The binder covers a patch of helices and loops, rich in positively charged side chains, on a winged helix-turn-helix transcriptional regulator from an Anaerolineae bacterium. It is an antibody Fv, with residues numbered sequentially along each chain. All structures and binding effects here are computed, with none measured in an experiment.

Target: MGRKASVDRIQEIGKFVERHPGCKPTDVARELGLKPSAVTRSLPAVEDAGILLYEDKKGGLWPFGKQR

Starting design: VH: EVQLVQSGAEVKKPGASVKVSCKASGYTFLSYPMYWVRQAPGQGLEWIGEIEPVLGETNFNEKFKSRATLTVDTSTSTAYLELSSLRSEDTAVYYCARGYTLDYWGQGTLVTVSS VL: DIQMTQSPSSLSASVGDRVTITCKASQNIEDFLAWFQQKPGKAPKGLIYSASNLDSGVPSRFSGSGSGTDFTLTISSLQPEDFATYYCQQYDDDPVTFGQGTKVEIK

Predicted structure:
């Protein structure tokens, strides 16, 4: 069973934001081929996967920290 | 390895209901929404709606909202589409497809509505 | 709802031809557009997402371009396995909508 086939999209969202602090949900959606609304609705699950995020005044997404 | 296996073909009379199942395997069921799309004979693709399996949240094409029900059984990793008050124009192949990108599709379920 | 209009509805082509299919959205969808291929009796298969990104395993003869409202799928050198119906799909806003399809037939 291939590890690549099991990659969770929720983790991909989190990793993209970590690599591109200040990105918009639409930037994530574009890179991953997702609906823009799917990114926004997935943010709680991204936090449950261990990547805390916050949104700035312009809608940019920022990793808060690697650990709680 | 990702597979979506749908229930078999159905023949229904006008006014009846149909329930199509879609059993998922090879991926984390809770991490992806399930889309439902249909295709009438010789026609294009029409989005029915989607269901997010964690909270059971649904989003529908308004055309189907009053007649369509989407559910999931997370213990069996199975999604269901139920369509009620069937008419002849509901004759179509019904597909489930894994969101977000619709990268994996079920084999389709032909539903025929005839008197 | 965002309407997606494909052109042409059908076309006939020979192996080796360059084939171009267009898709027009009724409003700006940025680049949130996908292309699908469907052969008779089969489920659709993804080709392109985000207007120009090839899905995994898709041959490089397929390419997509466009943004905003006007999009193009190009097959640079048509192969026998490419005779199929092609659909565009917008996923910028709900409801998700598809174009009516373009059937590519052998001449």
């Amino acid at each position: 069973m291939g590890r690549k086939a099991s990659v969770d999209r929720i983790q991909e969202i989190g990793k993209f934001v970590e690599r591109h602090p200040g990105c918009k949900p639409t930037d994530v959606a574009r890179e991953l081929g997702l609906k823009p609304s799917a990114v926004t609705r997935s943010l709680p699950a991204v936090e449950d996967a261990g990547i805390l995020l916050y949104e700035d005044k312009k809608g940019g997404l920022w990793p808060f920290g690697k650990q709680r | 390895e990702v597979q979506l296996v749908q229930s078999g073909a159905e023949v229904k009379k006008p006014g009846a209901s149909v329930k199509v199942s879609c059993k998922a395997s090879g991926y984390t069921f809770l991490s992806y929404p399930m889309y439902w799309v249909r295709q009438a004979p010789g026609q294009g693709l029409e989005w029915i709606g989607e269901i997010e399996p964690v909270l059971g949240e649904t989003n529908f094409n308004e055309k189907f909202k009053s007649r369509a029900t989407l559910t999931v059984d997370t213990s069996t990793s199975t999604a269901y589409l139920e369509l009620s008050s069937l008419r002849s124009e509901d004759t179509a192949v019904y597909y489930c497809a894994r969101g977000y990108t619709l990268d994996y599709w079920g084999q389709g379920t032909l539903v025929t509505v005839s008197s | 709802d965002i309407q997606m209009t494909q052109s042409p509805s059908s076309l006939s082509a020979s192996v080796g031809d360059r084939v171009t299919i267009t898709c027009k959205a009724s409003q700006n969808i940025e680049d949130f557009l996908a292309w699908f291929q469907q052969k008779p009796g089969k489920a659709p298969k993804g080709l392109i997402y985000s207007a120009s990104n090839l899905d995994s395993g898709v041959p490089s003869r397929f390419s997509g371009s466009g943004s905003g409202t006007d999009f193009t799928l190009t097959i640079s050198s048509l192969q026998p396995e490419d005779f199929a119906t092609y659909y565009c799909q917008q996923y910028d806003d709900d409801p998700v909508t598809f174009g009516q399809g373009t059937k590519v037939e052998i001449k």

At the start, target K35 meets heavy-chain Y35 and E50 and light-chain Y91 and D94, while target R30 meets light-chain E30, D31 and F32. Each step mutates the template, meaning the best design so far, and is judged against it.

## Step 1: Two tyrosines

Heavy-chain Y35W with light-chain Y91E is predicted to weaken binding. In the template, the heavy-chain tyrosine hydrogen-bonds to target K35, and the light-chain tyrosine rests against target L34 and K35. The variant cannot be placed reliably, so disruption of this site is only an inference. The template stays.

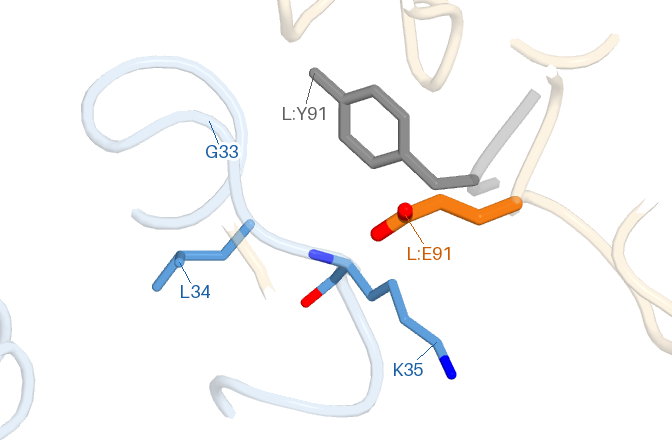
Light-chain Y91E, overlaid on the template's pose near target G33, L34 and K35, with the old side chain gray, the new one orange and the target blue. Each close-up shows one of several predicted models, with close polar atoms joined by dashes; only those that persist from model to model count as bonds in the text.

## Step 2: Heavy-chain aromatics

Heavy-chain Y32W and Y100N leave predicted binding about the same. Both tyrosines touch target R9, and the second also meets L34 and A38. Their replacements lie against target L34, with the asparagine reaching K35 too. The exchange appears even, and neither mutation is kept.

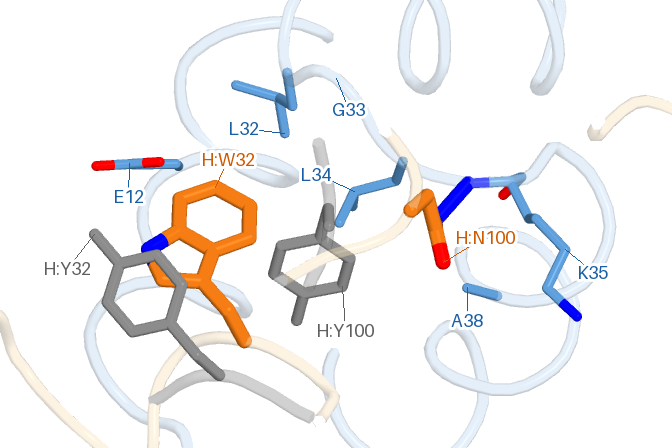
Heavy-chain Y100N and Y32W near target E12, L32, G33, L34, K35 and A38, with the old binder overlaid on the new pose.

## Step 3: Three loops together

Heavy-chain S31G, Y32F and Y100D, with light-chain D92F, are predicted to strengthen binding greatly. Heavy-chain D100 trades the tyrosine's contacts with target R9 and A38 for contact with K35, including a hydrogen bond to its backbone. Aspartate suits such a basic neighborhood.

Heavy-chain G31 loses the serine's hydrogen bond to target D8, heavy-chain F32 leaves target R9, and light-chain position 92 remains peripheral. The pose shifts, bringing light-chain D94 to target S37 and R41, while light-chain Y49 and S50 lose contacts. No single mutation can claim the gain, and all four enter the template.

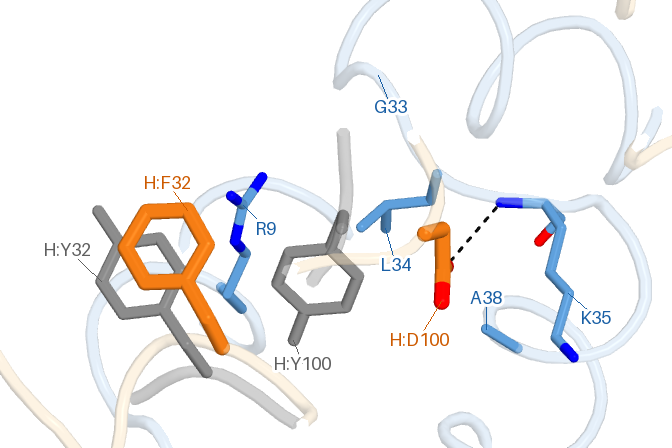
Heavy-chain Y100D and Y32F near target R9, G33, L34, K35 and A38, with the old binder overlaid on the new pose.

## Step 4: Two leucines

With heavy-chain P53L and T101L, the design outperforms the template in silico. Heavy-chain L101 settles against target G33, which threonine only grazed; glycine plausibly leaves room for the longer side chain. Heavy-chain position 53 has no lasting contact before or after, but the pose shifts. Heavy-chain E52 gains a salt bridge to target R9, heavy-chain V54 meets that arginine, and heavy-chain F32 reaches target A5. Both leucines carry forward.

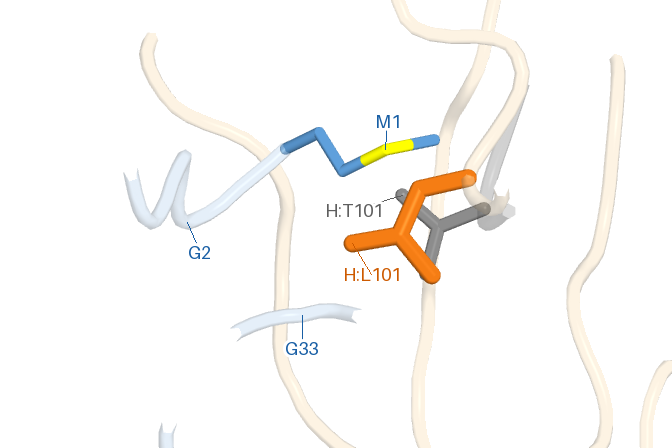
Heavy-chain T101L beside target M1, G2 and G33.

## Step 5: Replacing aspartates

Heavy-chain D100L with light-chain D31Y is predicted to bind far worse. The first removes the side chain that hydrogen-bonds to the backbone of target K35, and the second removes the charge paired with target R30. Either loss could matter, but no dependable pose emerges to show the new contacts. Both mutations are dropped.

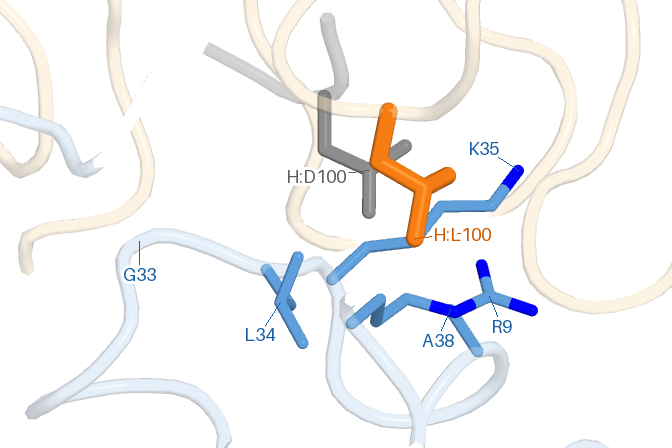
Heavy-chain D100L with target R9, G33, L34, K35 and A38.

## Step 6: CDR-H2 and CDR-H3

Heavy-chain E52Y plus L102V underperforms by a wide margin in silico. The tyrosine leans on target A38, and the glutamate's salt bridge to R9 is gone. Heavy-chain Y35, V54 and L55 also lose contacts. Heavy-chain position 102 stays off the target, making the lost charge the likelier cause, though an internal effect of valine is possible. The template stands.

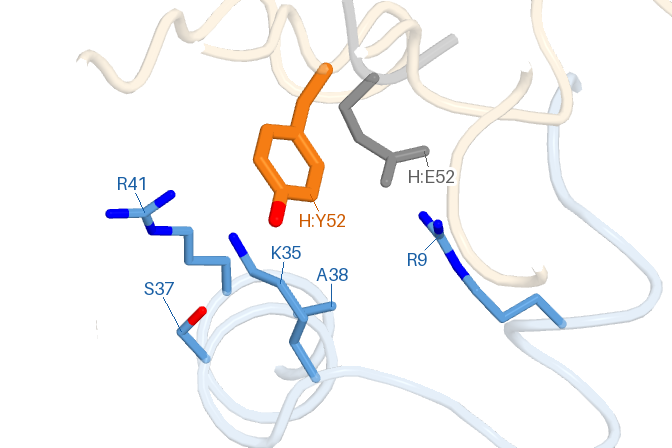
Heavy-chain E52Y among target R9, K35, S37, A38 and R41.

## Step 7: CDR-H3 and CDR-L2

Heavy-chain Y104G and light-chain S56T make little difference to predicted binding. The heavy-chain position has no stable target contact in either form, and the light-chain position only skims the target's N-terminus, so little seems to be at stake. Neither is adopted.

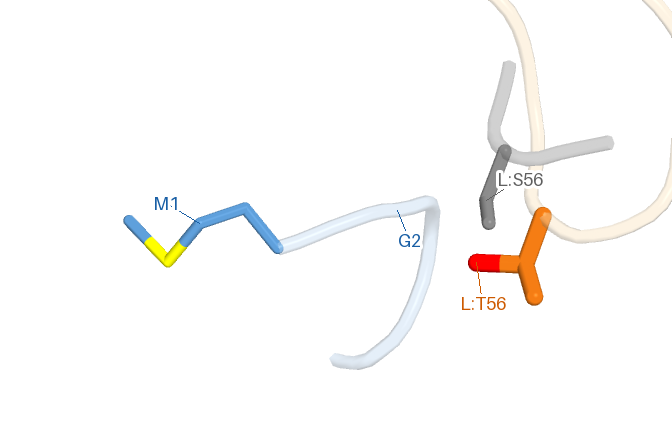
Light-chain S56T beside target M1 and G2.

## Step 8: Two tryptophans

Heavy-chain N59W and L101W are predicted to weaken binding. The first tryptophan presses on target R41, which asparagine hardly reached, and the second covers target G33 as leucine did. However, heavy-chain E52 and V54 lose target R9, and heavy-chain L55 loses target R41. The added bulk may displace CDR-H2, and the template is unchanged.

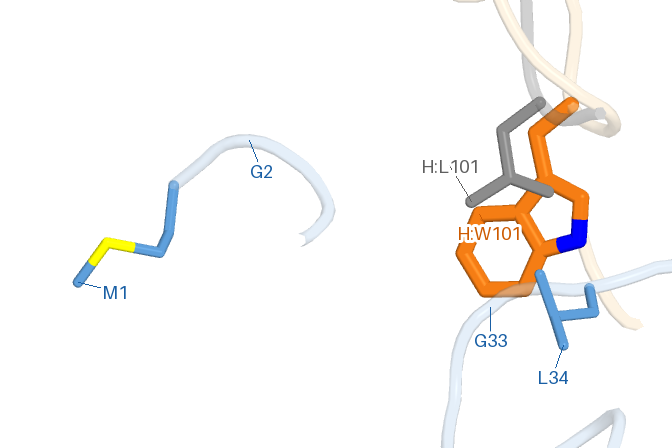
Heavy-chain L101W near target M1, G2, G33 and L34.

## Step 9: CDR-H2 and CDR-L3

The variant with heavy-chain E52D and light-chain V96Y is predicted to bind better. The shorter acid keeps the salt bridge to target R9 and also pairs with R41. The tyrosine lies against target K35, which valine only brushed; aromatic rings are good partners for lysine's long, charged side chain. Together these gains seem to outweigh light-chain D94 letting go of target S37 and R41. Both mutations join the template.

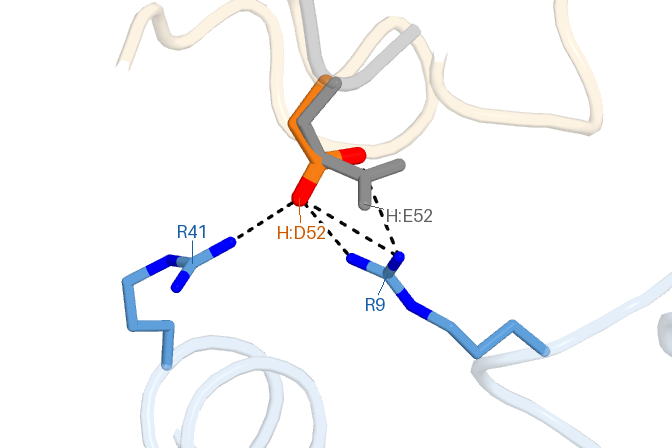
Heavy-chain E52D with target R9 and R41.

## Step 10: Light-chain aromatics

Light-chain F32I and Y49F sharply weaken predicted binding. The original phenylalanine spans target T26, A29, R30 and P36, whereas isoleucine reaches only P36. Removing the tyrosine hydroxyl ends a hydrogen bond to the backbone of target G2, and contact with R3 goes too. Heavy-chain F32 and L101 also lose contacts near the target's N-terminus. Either mutation could be responsible, and neither is kept.

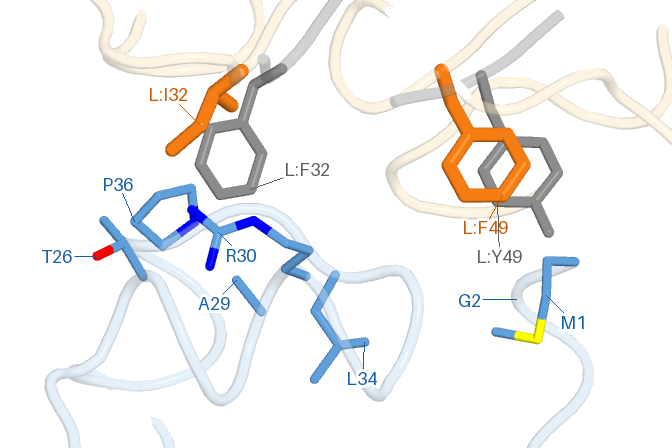
Light-chain F32I and Y49F with target M1, G2, T26, A29, R30, L34 and P36.

## Step 11: CDR-H1 and CDR-H2

With heavy-chain Y35F and D52N, the design is predicted to bind far worse. Phenylalanine cannot make the tyrosine's hydrogen bond to target K35. Asparagine gives up the salt bridges to target R9 and R41, merely grazing R9. Both mutations nearly preserve shape, which suggests that polar chemistry matters at one or both sites. The template stays.

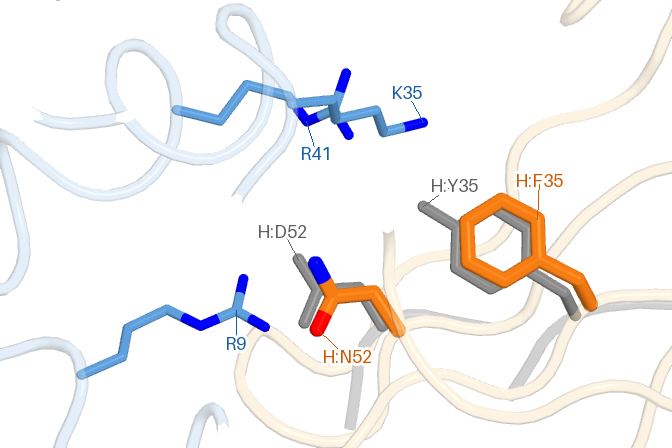
Heavy-chain D52N and Y35F near target R9, K35 and R41.

## Step 12: Three acids and a ring

Heavy-chain F32I and D52N, with light-chain D31E and D55E, underperform heavily in silico. The isoleucine loses target A5 and S6, and the asparagine again forfeits its salt bridges. Light-chain E31 still pairs with target R30, but light-chain E55 loses target R3, as do heavy-chain L101 and D103. A new bridge from heavy-chain D100 to target R9 apparently cannot compensate. All four are discarded.

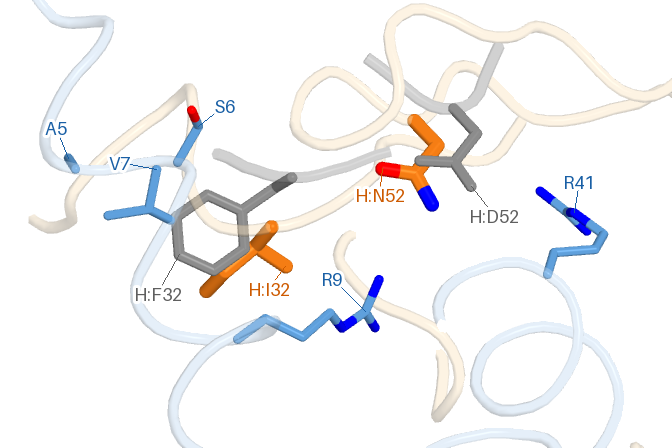
Heavy-chain D52N and F32I with target A5, S6, V7, R9 and R41.

## Step 13: Heavy-chain acids

Heavy-chain E50D and D103Y are predicted to weaken binding greatly. The shortened acid holds target K35 but no longer reaches R41. The tyrosine touches target R3 as aspartate did, though without a complementary charge. Reach and charge may both contribute, but these modest contact changes do not fully explain so large a drop. Neither carries forward.

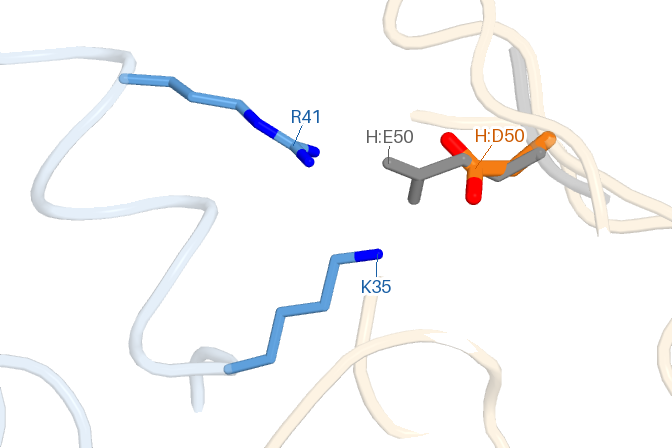
Heavy-chain E50D beside target K35 and R41.

## Step 14: A proline and a glutamate

Heavy-chain P33A with E57Q roughly matches the template in silico. Alanine loses only a faint touch on target R9. Glutamine gives up a salt bridge to target R41, but light-chain D94 forms one with that arginine, perhaps offsetting the loss. The template is retained.

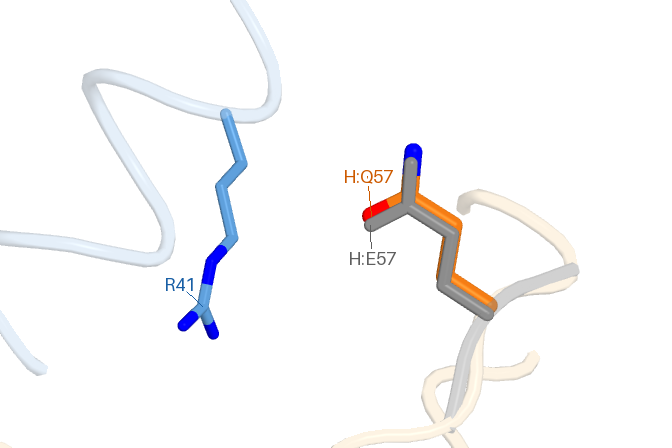
Heavy-chain E57Q beside target R41.

## Step 15: Across both chains

Heavy-chain G31I, F32T and D52E, with light-chain D55T, give a design predicted to bind far worse. Isoleucine adds only glancing contacts, and heavy-chain T32 loses the ring's hold on target A5 and S6. Light-chain T55 loses the salt bridge to target R3. Heavy-chain E52 reaches neither target R9 nor R41, although it paired with R9 in an earlier template, so its surroundings probably matter. None is kept.

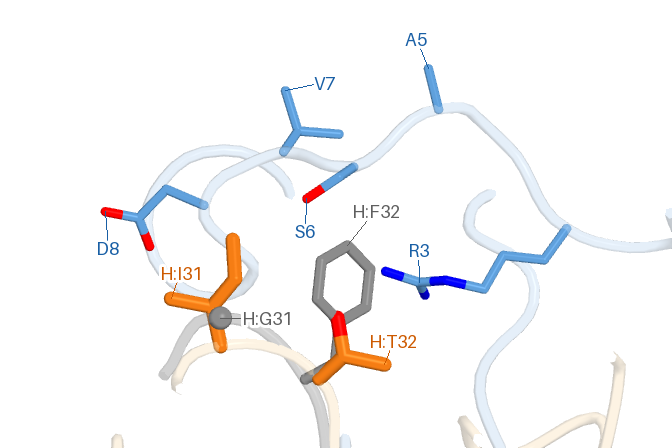
Heavy-chain G31I and F32T near target R3, A5, S6, V7 and D8.

## What the target wants

The best design is the template from step 9, predicted to bind far better than the start, with a confidently modelled interface. It carries heavy-chain S31G, Y32F, E52D, P53L, Y100D and T101L, and light-chain D92F and V96Y.

Final design: VH: EVQLVQSGAEVKKPGASVKVSCKASGYTFLGFPMYWVRQAPGQGLEWIGEIDLVLGETNFNEKFKSRATLTVDTSTSTAYLELSSLRSEDTAVYYCARGDLLDYWGQGTLVTVSS VL: DIQMTQSPSSLSASVGDRVTITCKASQNIEDFLAWFQQKPGKAPKGLIYSASNLDSGVPSRFSGSGSGTDFTLTISSLQPEDFATYYCQQYFDDPYTFGQGTKVEIK

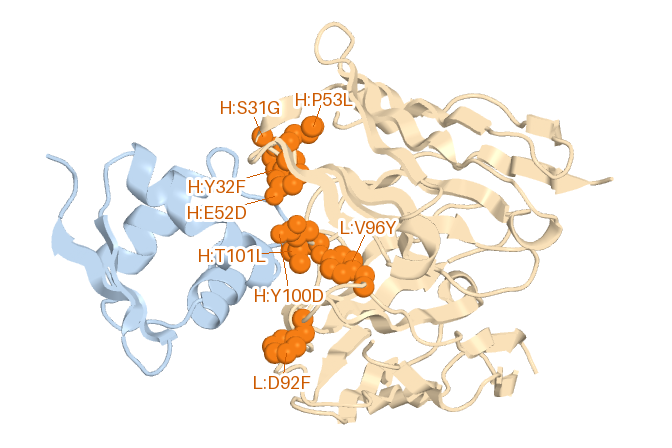
The final complex, with the target pale blue, the binder pale orange and side chains that differ from the start as orange spheres.

The predictions favor acids that reach the target's basic side chains: heavy-chain E50 for target K35 and R41, heavy-chain D52 for target R9 and R41, light-chain E30 and D31 for target R30, and light-chain D55 for target R3. Around target K35 they favor tyrosines at heavy-chain 35 and light-chain 91 and 96, with light-chain D94 pairing with its charge and heavy-chain D100 bonding to its backbone.

Elsewhere they favor phenylalanine at position 32 of both binder chains, leucine at heavy-chain 101 over target G33, and tyrosine at light-chain 49 beside target G2 and R3.

Because mutations come in groups, each preference is an inference. On that evidence, the predictions argue against neutralizing the central acids, assuming aspartate and glutamate are interchangeable, stripping hydrogen-bonding hydroxyls, shrinking the contacting phenylalanines, or crowding the interface with tryptophan.